# A minibinder against a putative Paenibacillus acetyltransferase

The starting design was a 77-residue minibinder that lay along a strand of its target, a putative acetyltransferase from Paenibacillus. All structures and changes in binding described here were computed, not measured.

Target sequence: MIRNEIKKIDSIEGPNIAFQIREEVFVKEQNIPIEVEFDDHDSLDGQCEHILGYFNELPAGTGRIIIQDGIGKLDRICILKPYRQYGLGKLIVTSLEEIAEDNSIFILTLSITLTILS

Starting design: MFILILKIEYDKDQSVKVYPYELGKDGSIKPIEDEYTLNFKDLSEEEKKKGKEIKEDMIKAIDNPSSIYNVLKKLKQ

In the binder's first strand, F2, L4, L6, I8 and Y10 formed backbone hydrogen bonds with target I116, L114, I112, L110 and L108, respectively. Binder Y10 and K55 both engaged target E97. The binder's helices covered a largely hydrophobic surface, with D63 hydrogen-bonded to the backbone of target G89.

## The paired strand and its flanks

In trial 1, the E9R/Y10F/K55H variant's predicted affinity sank far below that of the starting design. R9 added contact with target I107, but F10, lacking a hydroxyl, lost the hydrogen bond to target E97, and H55 made a hydrogen bond there in place of a salt bridge. Weaker pairing with that carboxylate was a plausible cause.

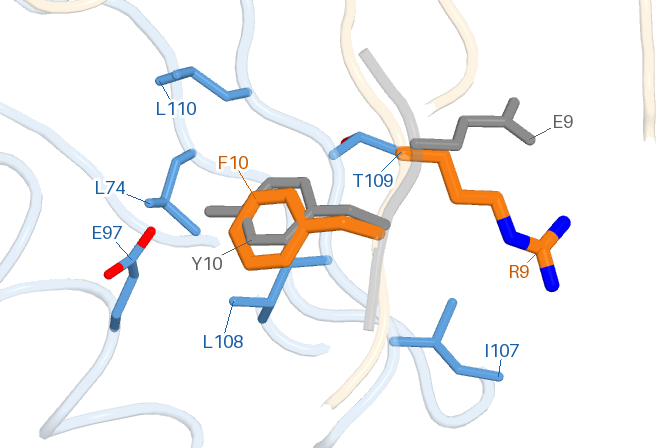
Y10F and E9R near target E97, I107 and T109, with old side chains gray, new ones orange and target residues blue. Each close-up shows one of several predicted models, with close polar atoms joined by dashes; the discussion ignores those that don't recur across predictions.

Trial 2, L23F/K55Y, registered a decline in computed affinity from the starting design. F23 kept contact with target V36 but left I32. Y55 hydrogen-bonded to target E97 and touched L110, though as a neutral residue it could not preserve the salt bridge.

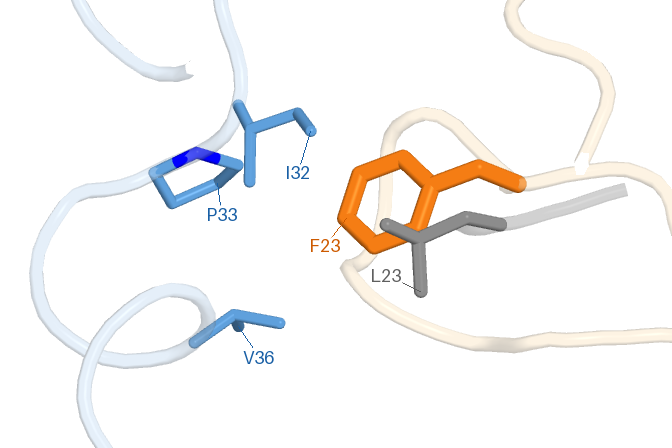
L23F beside target I32, P33 and V36.

Carrying F2K/I3F in trial 3, the binder was expected to attach less firmly than the starting design. K2 retained the backbone pairing but gave up the ring's packing against target I116 and S118. The larger F3 reached target N31 and T115 as well as I32, apparently without compensating.

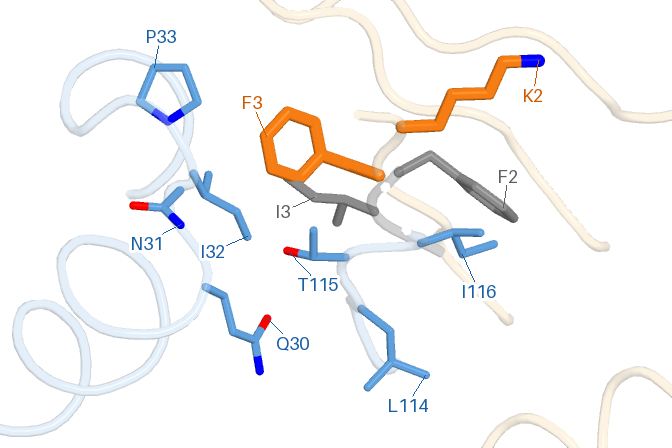
I3F and F2K with target N31, I32, T115 and I116.

In trial 4, I3T/I5V/K7E raised predicted binding, and this variant became the current lead. T3 stayed against target I32 and added a hydrogen bond to T115, while V5 settled onto target T113. E7 exchanged contact with target T109 for a hydrogen bond to S111, and binder K25 met target P33. This face of the target strand is rich in hydroxyls, which may explain the fit of the new hydrogen-bonding partners.

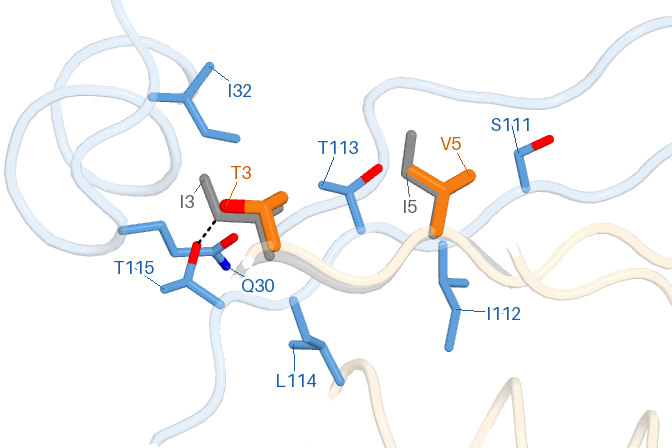
I3T and I5V with target I32, T113 and T115.

## The first helix and the surface beneath it

With K12L/A61K/I62F in trial 5, the binder was greatly impaired in modelled binding relative to the current lead. L12 gained packing and a backbone hydrogen bond at target F106, and K61 reached target I112. F62 traded target I79 and G89 for V93 and L110. Farther away, binder T3 lost target I32 and T115, and binder L23 also left I32, so the new contacts may have come at the expense of fit elsewhere.

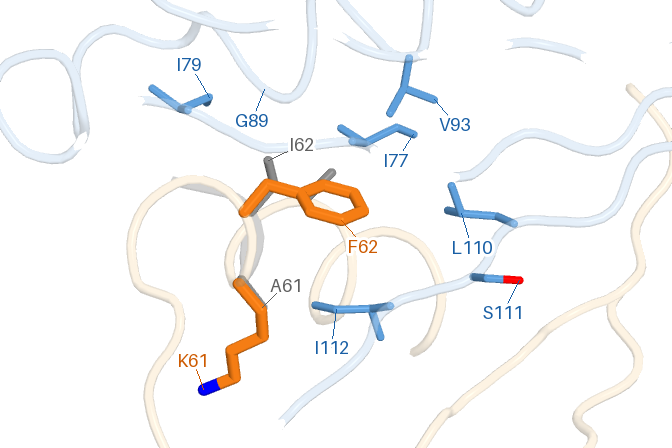
I62F and A61K among target I77, I79, V93 and I112.

E9K/L23F/A61H, in trial 6, was predicted to disfavor binding strongly compared with the current lead. Each new side chain gained packing: K9 on target I107, F23 on target P33, and H61 on target I112 and L114. However, binder T3, K25 and P65 lost their contacts with target I32, P33 and L114, respectively. The added bulk may have displaced existing interactions.

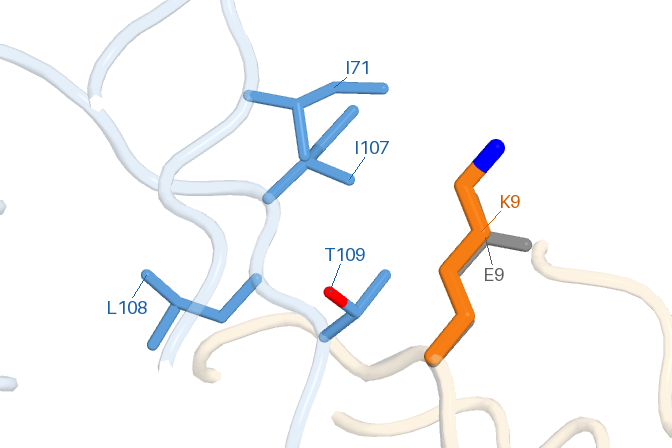
E9K beside target I107, L108 and T109.

In trial 7, the L43P/D63E variant's computed affinity rose above that of the current lead, and both substitutions were carried forward. D63 had hydrogen-bonded to the backbone of target G89. E63, one methylene longer, bonded along the target backbone from Q85 through G89 and also packed against I79 and R84. The target's loop runs into a helix here, an arrangement whose exposed backbone amides often suit a carboxylate. P43 made no lasting target contact, so E63 was the likelier contributor, although the two were not separated.

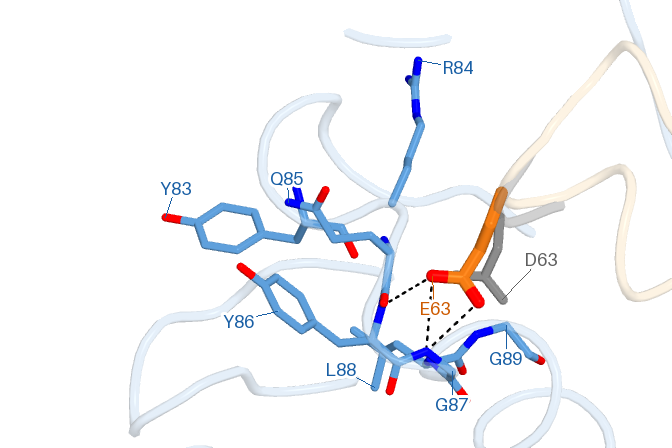
D63E at the target segment from Y83 to G89.

Trial 8, L23V/M58V/E63Y, brought a steep decline in predicted affinity from the new lead. Y63 rested on target R84 alone, with none of the glutamate's hydrogen bonds. The shorter valines also withdrew: V23 lost target V36, and V58 only grazed target L110 and I112. Polar and hydrophobic contacts thus went together, and their costs could not be told apart.

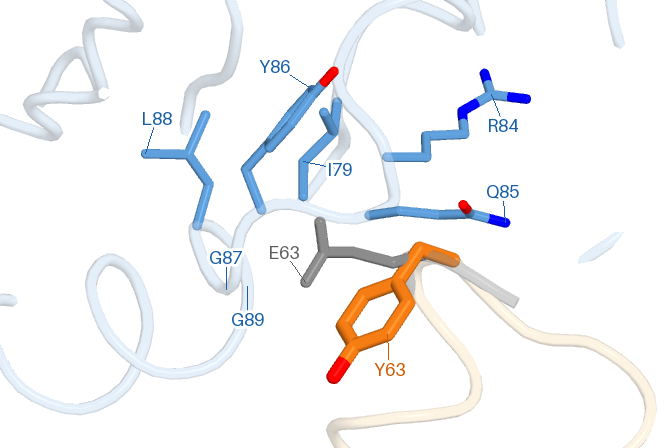
E63Y near target I79 and R84 through G89.

## The strand ends and the target's loop-to-helix junction

Carrying T3S/Y10R/P65N in trial 9, the binder was expected to attach far less firmly than the current lead. S3 hydrogen-bonded to target T113, R10 formed a salt bridge with target E97, and N65 left target L114 for E29 and Q30. The pose had shifted, with the strand pairing slipping by two residues: binder F2 now paired with target L114, and binder L4 with target I112. The new polar contacts apparently did not make up for the altered register.

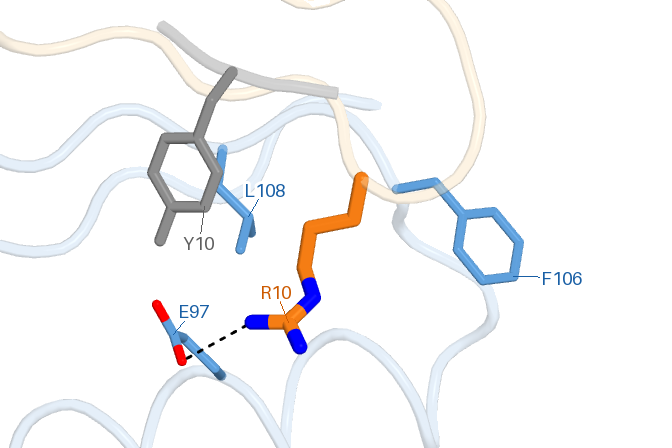
Y10R near target E97, F106 and L108, with the old binder laid onto the new pose.

In trial 10, V5S/Y10F/E63L sharply lowered predicted binding from that of the current lead. S5 added a hydrogen bond to target T113, but F10 lost target E97, and binder T3 lost target I32 and T115. L63 still touched target I79 and R84, yet its hydrocarbon side chain could not bond to the nearby backbone. Packing alone seemed a poor replacement for the polar groups at binder positions 10 and 63.

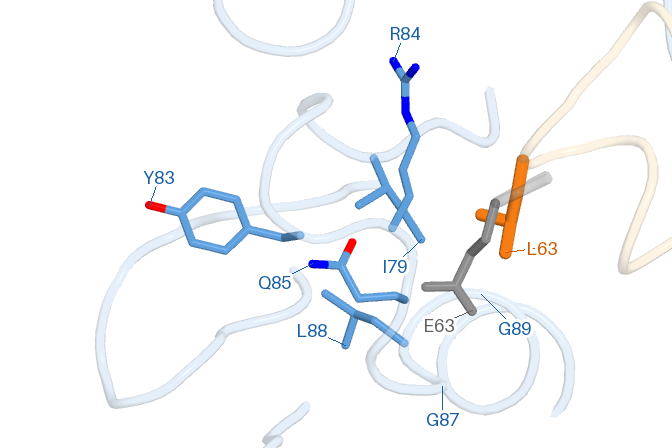
E63L with target I79, R84, G87 and G89.

With E9P/Y10W/E63D in trial 11, modelled binding was severely impaired relative to the current lead. P9 lost target I107, and W10 neither engaged target E97 nor paired with L108. Proline lacks an amide hydrogen and restricts the backbone, so it may have distorted this end of the strand. D63 kept the negative charge but bonded to less of the target backbone, reaching only Q85 and G89.

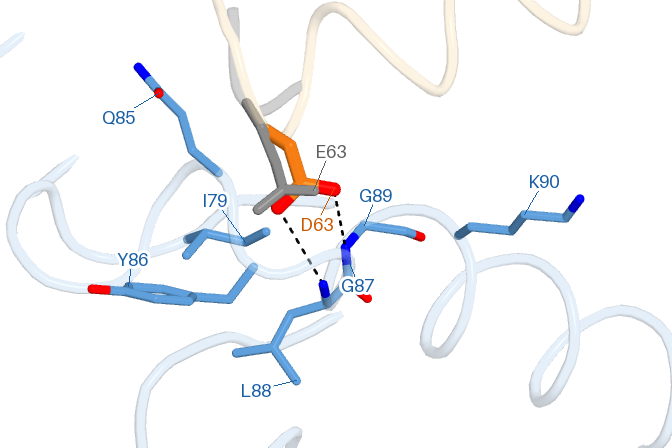
E63D beside target I79 and Q85 through K90.

Y10K/K25R/D26W, in trial 12, was computed to disfavor binding heavily against the current lead. K10 kept the backbone pairing with target L108 but formed no salt bridge with E97, despite its complementary charge. R25 lost a hydrogen bond to the backbone of target N31 and most contact with P33, while W26, like the aspartate before it, only brushed target V36. Binder E63 also lost its bonds to target Q85 and Y86.

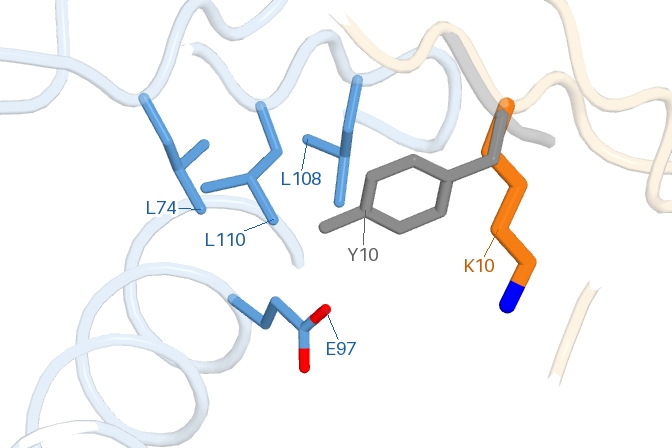
Y10K among target L74, E97, L108 and L110.

## The binder's N-terminus and positions outside the interface

In trial 13, the F2Y/E7S/I8V variant's predicted affinity fell below that of the current lead. Y2 kept target I116 and added S118, S7 hydrogen-bonded to target S111 where E7 had most recently rested on target T109, and V8 preserved the interactions with target L110. These contacts did not clearly explain the decline.

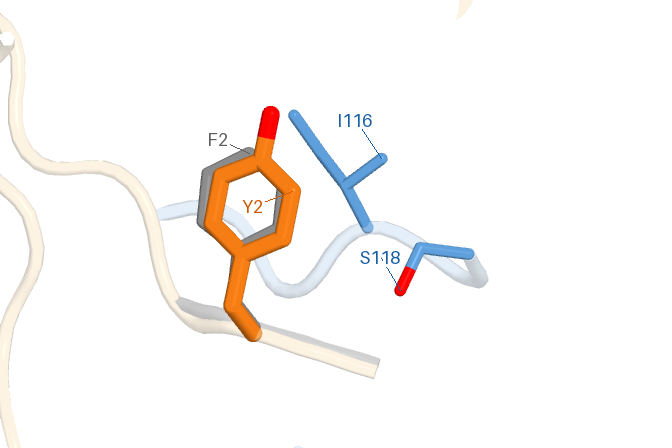
F2Y beside target I116 and S118.

Trial 14, F2I/Y19Q/P20A, gave an improvement in computed affinity over the current lead and replaced it. I2 maintained the backbone pairing and packing at target I116 and also touched S118. Binder L23 and Y69 regained target I32 and I116, respectively. Positions 19 and 20, in the binder's second strand, had no persistent target contact before or after, so any contribution from them was presumably indirect.

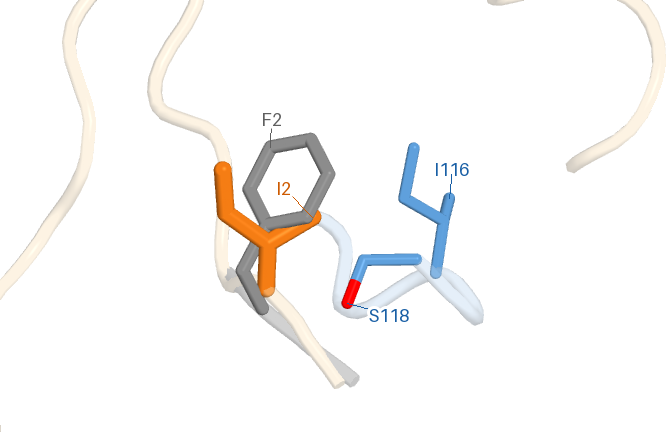
F2I beside target I116 and S118.

Carrying S15N/E35V/K60D in trial 15, the binder was expected to attach more firmly than the current lead, and all three substitutions were kept. None of these positions consistently touched the target in either design. Binder E7 lost a hydrogen bond to target S111 and binder M58 lost target L110, which left the gain unexplained by contacts.

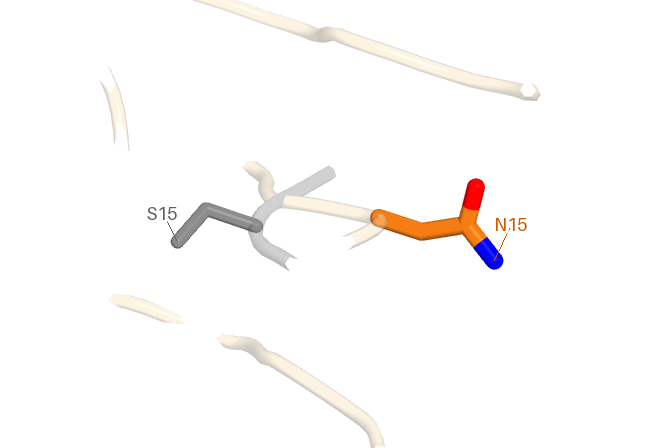
S15N, with no target residue close enough to be drawn.

## Side chains along the strand and helices

In trial 16, L4F/E9V/Y10M lowered predicted binding far below that of the current lead. F4 preserved the leucine's contacts, and V9 touched target T109 instead of I107. M10 retained only the backbone pairing with target L108, losing both the ring's packing and the hydrogen bond to E97. That loss was a likely contributor, in keeping with the other replacements of binder Y10.

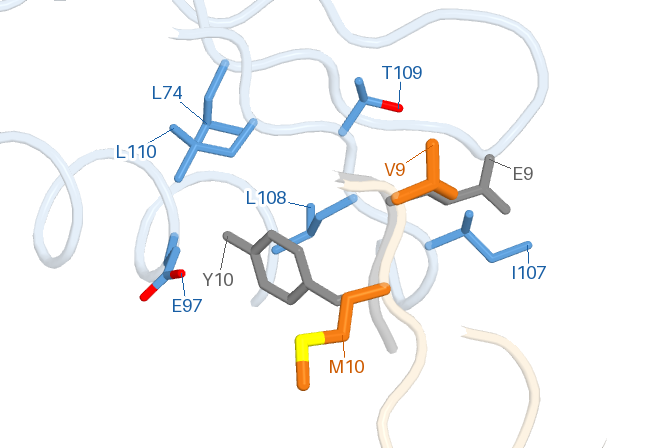
Y10M and E9V with target E97, I107, L108 and T109.

With T3V/E7Y/E63H in trial 17, the binder was greatly impaired in computed binding relative to the current lead. V3, similar to threonine in shape but without its hydroxyl, lost the hydrogen bond to target T115 and contact with I32. Y7 scarcely met the target strand. H63 stayed near target R84 and G87 but hydrogen-bonded only to G89, suggesting that an imidazole could not stand in for the carboxylate.

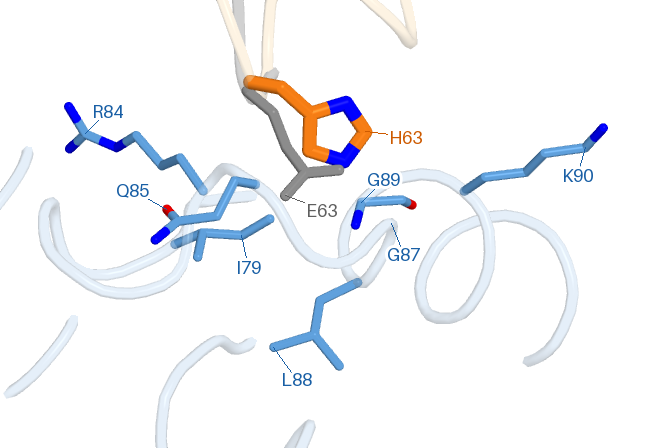
E63H near target R84, G87 and G89.

I2M/E63Q/I68R, in trial 18, was predicted to disfavor binding strongly relative to the current lead. M2 kept the pairing with target I116, and R68 added a hydrogen bond to the backbone of target T115, while binder T3 lost its bond to that residue. Q63 bonded to the backbone of target G89 and K90 but no longer to Q85 through L88. Because glutamine has glutamate's length, this suggested that charge mattered as well as reach.

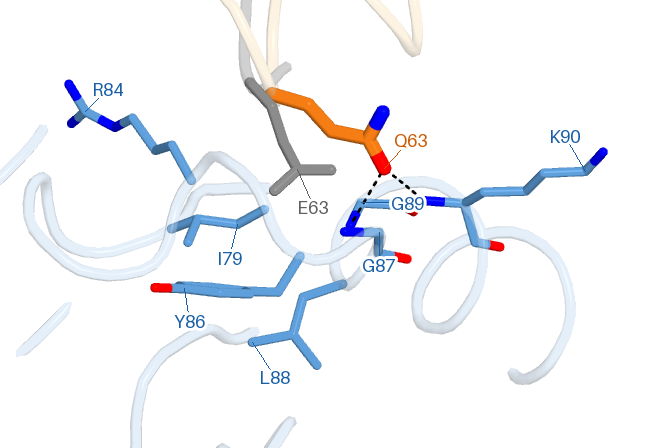
E63Q with target R84 and Y86 through K90.

## The whole interface

The best design came from trial 15, and its predicted binding was far better than that of the starting design. It carried F2I/I3T/I5V/K7E/S15N/Y19Q/P20A/E35V/L43P/K60D/D63E.

Final design: MITLVLEIEYDKDQNVKVQAYELGKDGSIKPIEDVYTLNFKDPSEEEKKKGKEIKEDMIDAIENPSSIYNVLKKLKQ

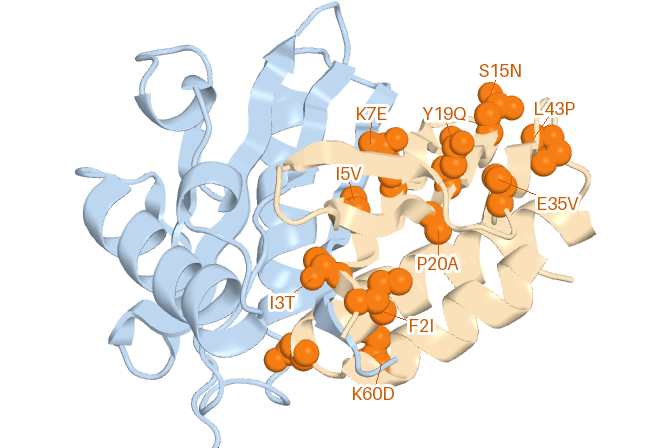
The final complex, with the target pale blue, the binder pale orange and side chains that differ from the start as orange spheres.

The predictions favored a binder strand paired in register with target L108 through I116, supported by two polar sites. At binder position 10, they favored tyrosine, which packed against target L108 and hydrogen-bonded to E97 alongside the salt bridge from binder K55. At binder position 63, they favored glutamate, apparently for having both the charge and the reach to engage the backbone of target Q85 through G89. Substitutions were always made in groups, so these preferences remain inferences.

Around those sites, the favored binder had compact, beta-branched I2, T3 and V5 along the strand, with L23 against target I32 and V36. Its helices covered the target's nonpolar surface with M58, I59, I62, P65, I68 and Y69. The predictions argued against replacing binder Y10, K55 or E63, putting proline in the paired strand, or adding bulk at binder positions 23, 61 and 62, where new contacts came with the loss of established ones.